Designing an antibody Fv against cystatin-B

The target is cystatin-B, a small cysteine protease inhibitor, from a neopterygian fish.

Target sequence: MSLCGGTSDVKEANEKVQQICDNVKEHAEQKANKKFDVFQARSYKTQVVAGTNYFIKVHVGGDEHVHLRVHEQLPHAGGKLELSNIQTSKSHQDPVEYF

Starting binder: VH: QVQLVQSGAEVKKPGSSVKVSCKASGGTISNSDISWVRQAPGQGLEWMGWINLIIDLTNYAQKFQGRVIITADESSNTAYMELNSLKSEDTAVYYCAKYELNLKLITDDDDDEVDEIWGQGTMVTVSS VL: DIVLTQTPLSLPVSLGDQASISCRSSQSVVDSYGNTLLHWYLQKPGQSPKLLIYKVSNRFSGVPDRFSGSGSGTDFTLKISRVEAEDLGVYFCSQDTEGARWTFGAGTKLELK

In silico complex, binder last:
Amino acid sequence: MSLCGGTSDVKEANEKVQQICDNVKEHAEQKANKKFDVFQARSYKTQVVAGTNYFIKVHVGGDEHVHLRVHEQLPHAGGKLELSNIQTSKSHQDPVEYF
Amino acid sequence: QVQLVQSGAEVKKPGSSVKVSCKASGGTISNSDISWVRQAPGQGLEWMGWINLIIDLTNYAQKFQGRVIITADESSNTAYMELNSLKSEDTAVYYCAKYELNLKLITDDDDDEVDEIWGQGTMVTVSS
Amino acid sequence: DIVLTQTPLSLPVSLGDQASISCRSSQSVVDSYGNTLLHWYLQKPGQSPKLLIYKVSNRFSGVPDRFSGSGSGTDFTLKISRVEAEDLGVYFCSQDTEGARWTFGAGTKLELK
Repeated sequence: MSLCGGTSDVKEANEKVQQICDNVKEHAEQKANKKFDVFQARSYKTQVVAGTNYFIKVHVGGDEHVHLRVHEQLPHAGGKLELSNIQTSKSHQDPVEYF
Repeated sequence: QVQLVQSGAEVKKPGSSVKVSCKASGGTISNSDISWVRQAPGQGLEWMGWINLIIDLTNYAQKFQGRVIITADESSNTAYMELNSLKSEDTAVYYCAKYELNLKLITDDDDDEVDEIWGQGTMVTVSS
Repeated sequence: DIVLTQTPLSLPVSLGDQASISCRSSQSVVDSYGNTLLHWYLQKPGQSPKLLIYKVSNRFSGVPDRFSGSGSGTDFTLKISRVEAEDLGVYFCSQDTEGARWTFGAGTKLELK
């Protein structure tokens, strides 16, 4: 059993996860080529790698959601965030999954 | 200026437990990783595990899985490491190390923002 | 685990000498994003370790420019261009690659002749 590369169960988003989303919001808008007036984190799961990957479901208005993949660097690498991927045109029923 | 102050030295019997505290002053443990590293007398450094205080995620070295519990109390600004079922080979200095996660995007020269601070160490002696 | 082998284990010097410490890893320390996660620490007597160099060659804040790191593959080097009294102590290399646990070398004691 490896302690690295493990994933968590899906959890409800909290203020800290919302802060992560807010910090990558502009980059998410650039990748989606769209402005988001609503950008509310709903749920997430994590994966321990060299750092942490967050897979976050974000409500963007109506039933429309986007899923973000955000990488948090290791402590020694700076602990900064990278929005490494985005999935658009999701609904509230689409599960948070690996991508 | 952030400092990490650890609890005082402890002498323990085999089979017992120890809980070492690590309190931040001049800053917060919020939005930080806290790692625990130990050093047996005359030996090198050994990582035990960490807690990520963004989402309260813990990760333990396999050697300590099942014996170590890393926790934090943000209201008291203190992280803890508890080591159970102590053995004489657990005699070591135990360090906490705090790494602040700035949560900024990687958009320019990112390497200049590493922020790592260590506590003074806590000697734990396990003797029968 | 990734084993880090440091040489020498003891390095006697005179003040003003150049010093060179080697670290060899048992396998790659490059993560899936291309970062080479090899770092150097100094531990002075009675003190906690302090970060000197991260990701091979980046000096941590406040570290004098007489410290430099280099290397590639599995072979890494820390150099001190002119040793000062404050540089004496034990130097550790460290790695924390993806899928691997943090490990440290056994240390190199930099001491006066």

The site spans a helix running through K16, I20 and H27, an adjoining sheet, and the stretch from H71 to E82. Numbering is sequential along each chain; binder residues carry VH or VL, and all others are the target's. Every structure and binding change here is computed, not measured. Each round builds on the best design so far and is compared with it.

Round 1. Is VL Y54P a gain or a loss for binding?

Result: Seemingly neither, in the prediction. The framework tyrosine only grazes H76, and proline makes no lasting contact, so there is probably little to lose. The swap is not kept.

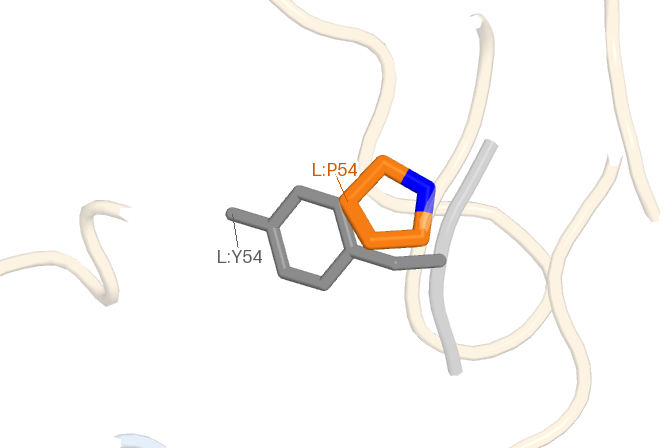
VL Y54P, with the old binder laid onto the new pose and no target residue near enough to draw; close-ups show old side chains gray, new ones orange and target residues blue. Each close-up shows one of several predicted models, with close polar atoms joined by dashes; the discussion ignores those that don't recur across predictions.

Round 2. Claim: the VL G99E variant and the best design so far bind about equally. True or false?

Result: True, as modelled. This CDR-L3 glycine has no stable contact, and glutamate merely brushes V49. Glycine stays.

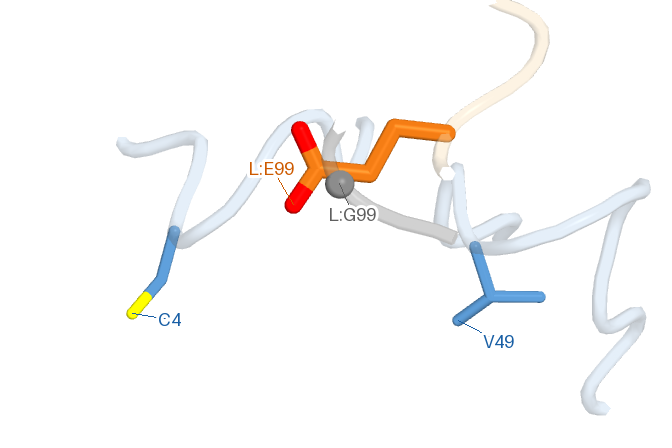
VL G99E beside target C4 and V49.

Round 3. After VH L103T, how well does the binder bind?

Result: Far less well, the model predicts. In CDR-H3, leucine rests against L81 while its backbone hydrogen-bonds to N23. The variant cannot be placed reliably, but shorter, more polar threonine plausibly loses that nonpolar fit. Leucine stays.

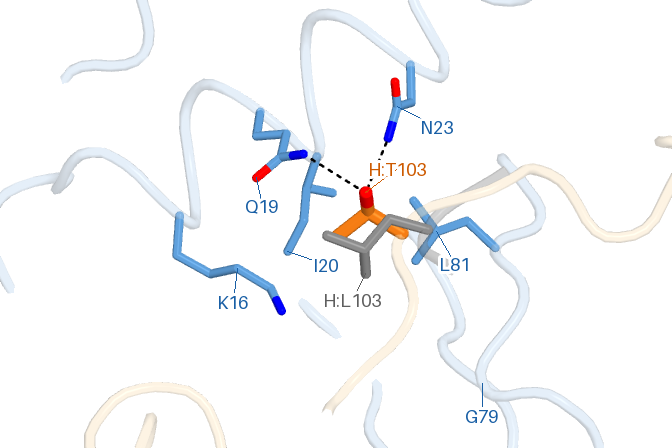
VH L103T with target K16, Q19, I20, N23, G79 and L81.

Round 4. After VH L103G + VL R101H, does the binder bind more or less avidly?

Result: Less avidly, by prediction, and the pose is uncertain. VL R101 has no lasting contact to give up, while glycine removes the side chain that meets L81. That makes VH L103G the likelier cause, though it is not tested alone. Both are dropped.

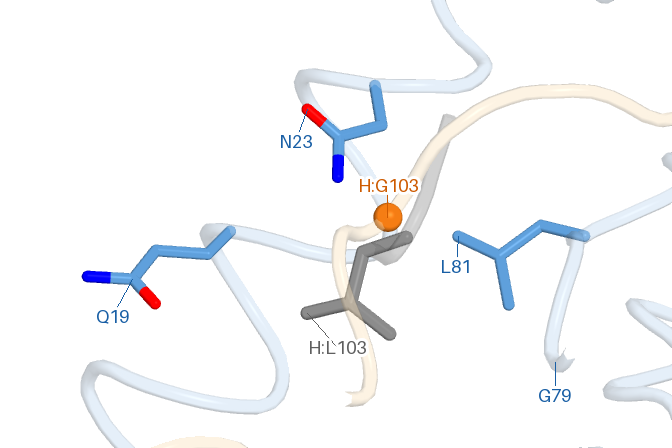
VH L103G with target Q19, N23, G79 and L81.

Round 5. Is VH D33F + VH T107D a gain or a loss?

Result: A large predicted gain. The CDR-H1 aspartate touches P75 but sits near the like-charged E72. Phenylalanine removes that charge and lies against L74 and P75, a natural nonpolar match. VH 107 goes from no stable contact to grazing H27, and VH W50 now meets V48. The credit cannot be divided, and both swaps carry forward.

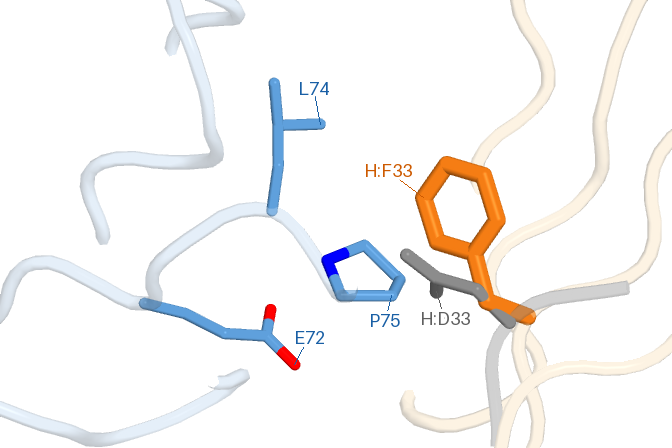
VH D33F with target E72, L74 and P75.

Round 6. Claim: the VH F33K + VL K55Y variant binds about as well as the best design so far. True or false?

Result: False; predicted binding is much worse. The swaps replace the ring on L74 and P75 with a charged side chain and alter a CDR-L2 residue that leans on H76. With no trustworthy pose, either could be responsible. Neither is kept.

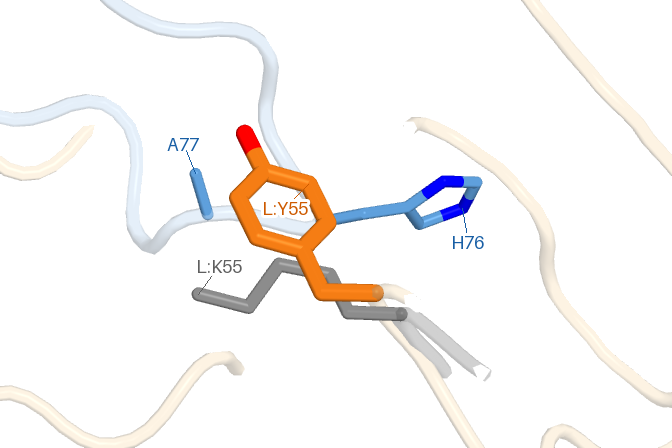
VL K55Y with target H76 and A77.

Round 7. After VH N52D + VH I54L, how well does the binder bind?

Result: Probably better than before, as computed. In CDR-H2, isoleucine skims several residues, whereas leucine settles on I20. Nearby, VH I55 gains contact with K16 and VH D56 forms a salt bridge to it, though VH L103 leaves G79 and L81. Aspartate trades a hydrogen bond to E72 for like-charge proximity, so the improved helix contacts may be outweighing a cost. Both swaps carry forward.

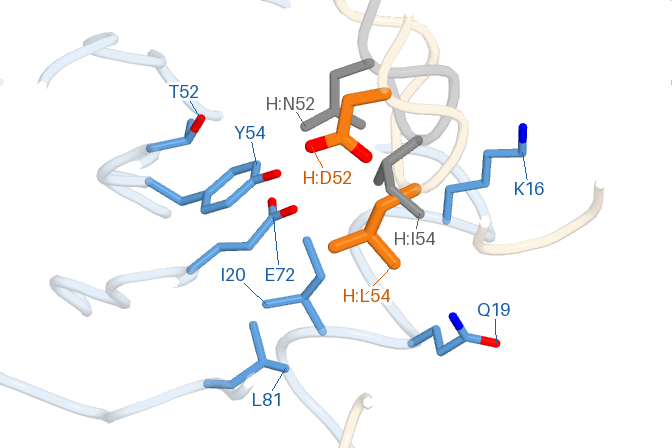
VH I54L and VH N52D with target K16, I20, Y54 and E72.

Round 8. After VH D52F + VH L105V, does the binder bind more or less avidly?

Result: Much less avidly, the model suggests, and it finds no reliable pose. Phenylalanine removes the charge near E72 but may be too bulky, and valine may be too short to reach H27 and L81 as leucine does. Both are discarded.

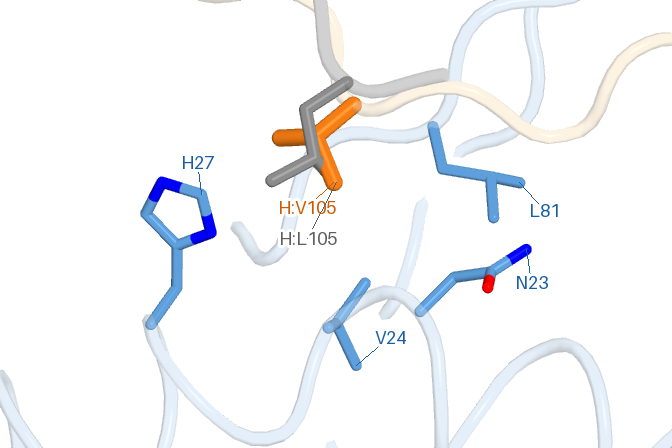
VH L105V with target N23, V24, H27 and L81.

Round 9. Is VL T97L a gain or a loss?

Result: A predicted gain. Threonine in CDR-L3 only brushes V49 and A50, while the longer, nonpolar leucine sits against A50. VL Y33 also gains Q73 and VL N35 gains A77, although backbone bonds to V49 and G79 are lost. Better nonpolar packing is the likely benefit, and the swap carries forward.

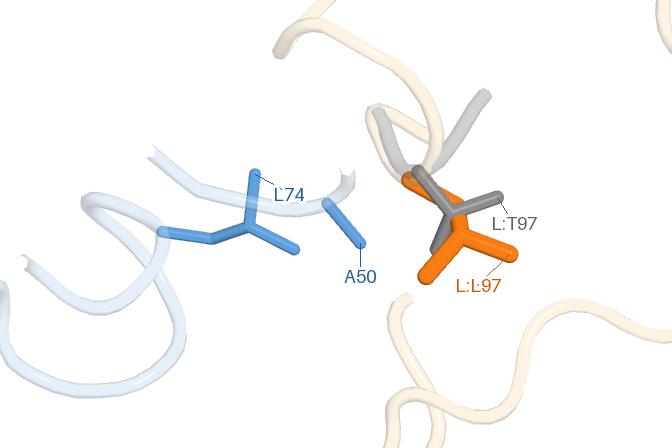
VL T97L with target A50 and L74.

Round 10. Claim: the VH I106D + VL Y33D variant binds about as well as the best design so far. True or false?

Result: False; it is predicted to bind far worse. VH I106 lies against Q73 and E82 and pairs its backbone with L81. VL Y33, in CDR-L1, covers H71, Q73 and E82 and hydrogen-bonds to E82. The aspartates retain only a glancing touch on Q73, and VH K104 loses its backbone bond to L81. Two short acids probably suit the neighborhood of E82 poorly. Neither is kept.

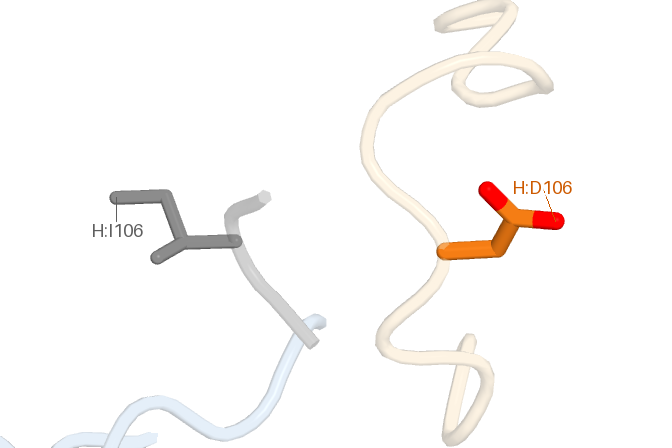
VH I106D, with the old binder laid onto the new pose and no target residue near enough to draw.

Round 11. After VH L54N + VL N35R, how well does the binder bind?

Result: Much less well, as modelled. Asparagine at VH 54 abandons I20 for K16 and a backbone bond to N14, and VH I55 slips off K16 and V17. Arginine gives up A77 and scarcely reaches Q73. New polar contacts, including a VH D52 salt bridge to K16, apparently cannot replace the lost packing. Both are dropped.

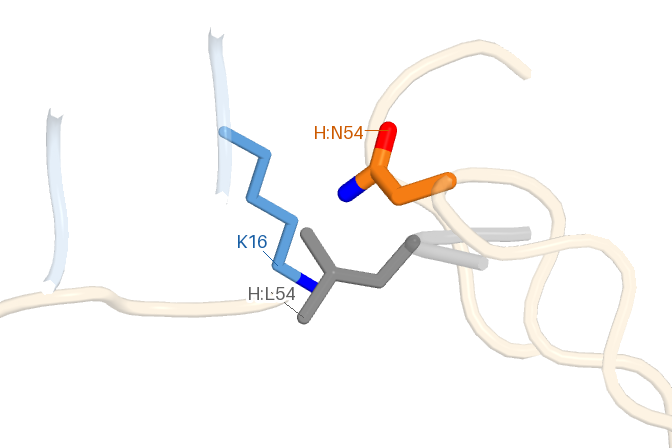
VH L54N near target K16, with the old binder laid onto the new pose.

Round 12. After VH L53I + VL L97N, does the binder bind more or less avidly?

Result: Less avidly, the prediction says. VH 53 loses its backbone bond to K16 and VH L54 leaves I20, perhaps because branching near the backbone reshapes the loop. Polar asparagine only skims V49, A50 and L74, where leucine sits firmly on A50. Either swap could matter, and neither is kept.

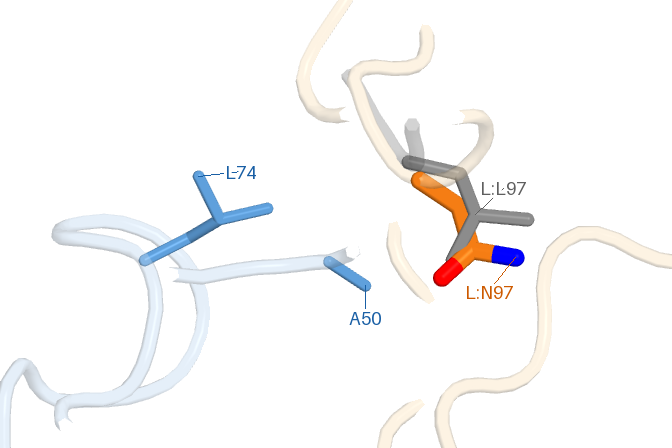
VL L97N with target A50 and L74.

Round 13. Is VH F33L a gain or a loss?

Result: A large predicted loss. Both side chains touch P75, and the only contact lost is between VL Y33 and Q73, so the contacts hardly explain the size. A flat aromatic face may fit proline better than leucine does. Phenylalanine stays.

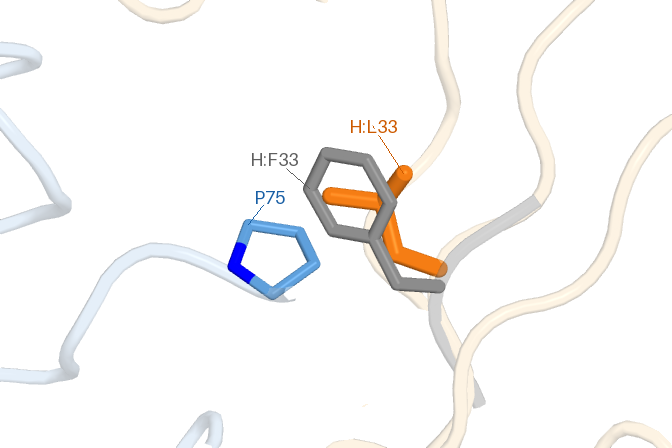
VH F33L with target P75.

Round 14. Claim: the VL Y33L + VL N35Y variant binds about as well as the best design so far. True or false?

Result: False; computed binding is far worse. Leucine keeps Q73 but loses H71 and E82, including the hydrogen bond. The new tyrosine meets A77 just as asparagine does. The missing ring and hydroxyl at VL 33 are the likelier cause, though not isolated. Both are discarded.

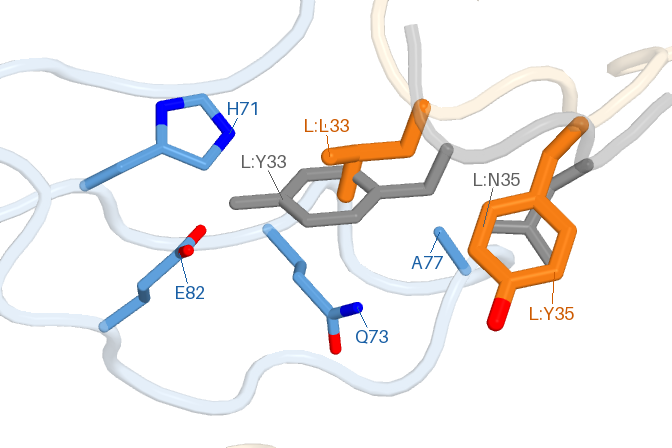
VL Y33L and VL N35Y with target H71, Q73, A77 and E82.

Round 15. After VH I106L, how well does the binder bind?

Result: Probably about as well as before, by prediction. Leucine exchanges Q73 for K80 but keeps E82 and the backbone bond to L81, which may matter more than the exact branching. Isoleucine stays.

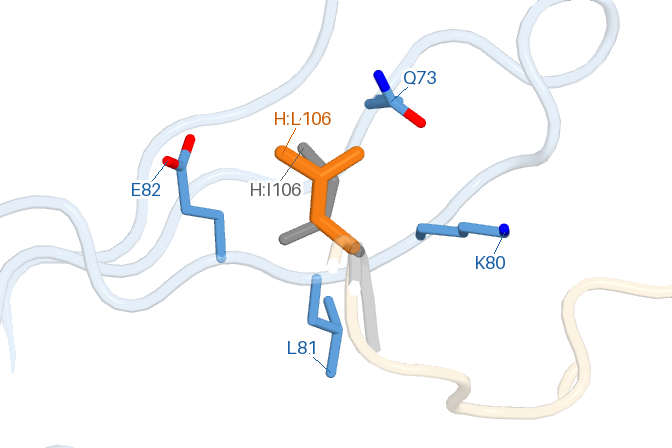
VH I106L with target Q73, K80, L81 and E82.

The best design overall comes from round 9 and carries VH D33F + N52D + I54L + T107D and VL T97L. It is predicted to bind far better than the start, with a confidently modelled interface.

Final binder: VH: QVQLVQSGAEVKKPGSSVKVSCKASGGTISNSFISWVRQAPGQGLEWMGWIDLLIDLTNYAQKFQGRVIITADESSNTAYMELNSLKSEDTAVYYCAKYELNLKLIDDDDDDEVDEIWGQGTMVTVSS VL: DIVLTQTPLSLPVSLGDQASISCRSSQSVVDSYGNTLLHWYLQKPGQSPKLLIYKVSNRFSGVPDRFSGSGSGTDFTLKISRVEAEDLGVYFCSQDLEGARWTFGAGTKLELK

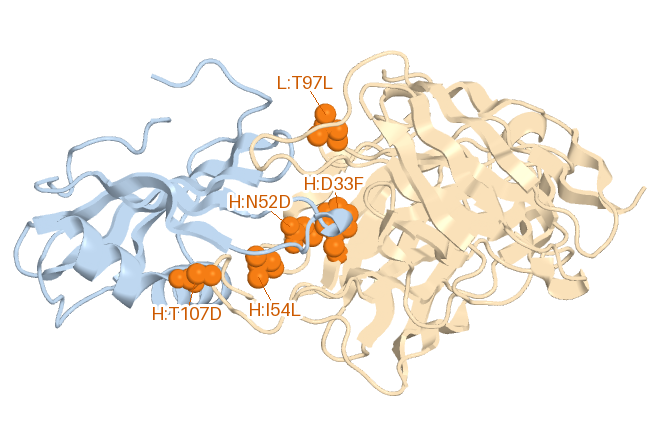
The final complex, target pale blue and binder pale orange, with side chains that differ from the start as orange spheres.

The predictions favor nonpolar side chains of the right shape: phenylalanine at VH 33 against P75, leucine at VL 97 against A50, and leucine at VH 103 beside the helix. Evidence from paired swaps also supports leucine at VH 54 on I20, leucine at VH 105 on H27 and L81, and tyrosine at VL 33 reaching H71, Q73 and E82. VH 106 accepts isoleucine or leucine.

The favored model also has polar anchors: VH K104 and VH I106 pair their backbones with L81, VH D56 and VH E74 form salt bridges to K16, and VH E116, VL H39, VL Y41 and VL D96 hydrogen-bond to H76. The predictions argue against shrinking the nonpolar contacts or making them polar, replacing either position-33 ring with leucine, and putting acids beside E82.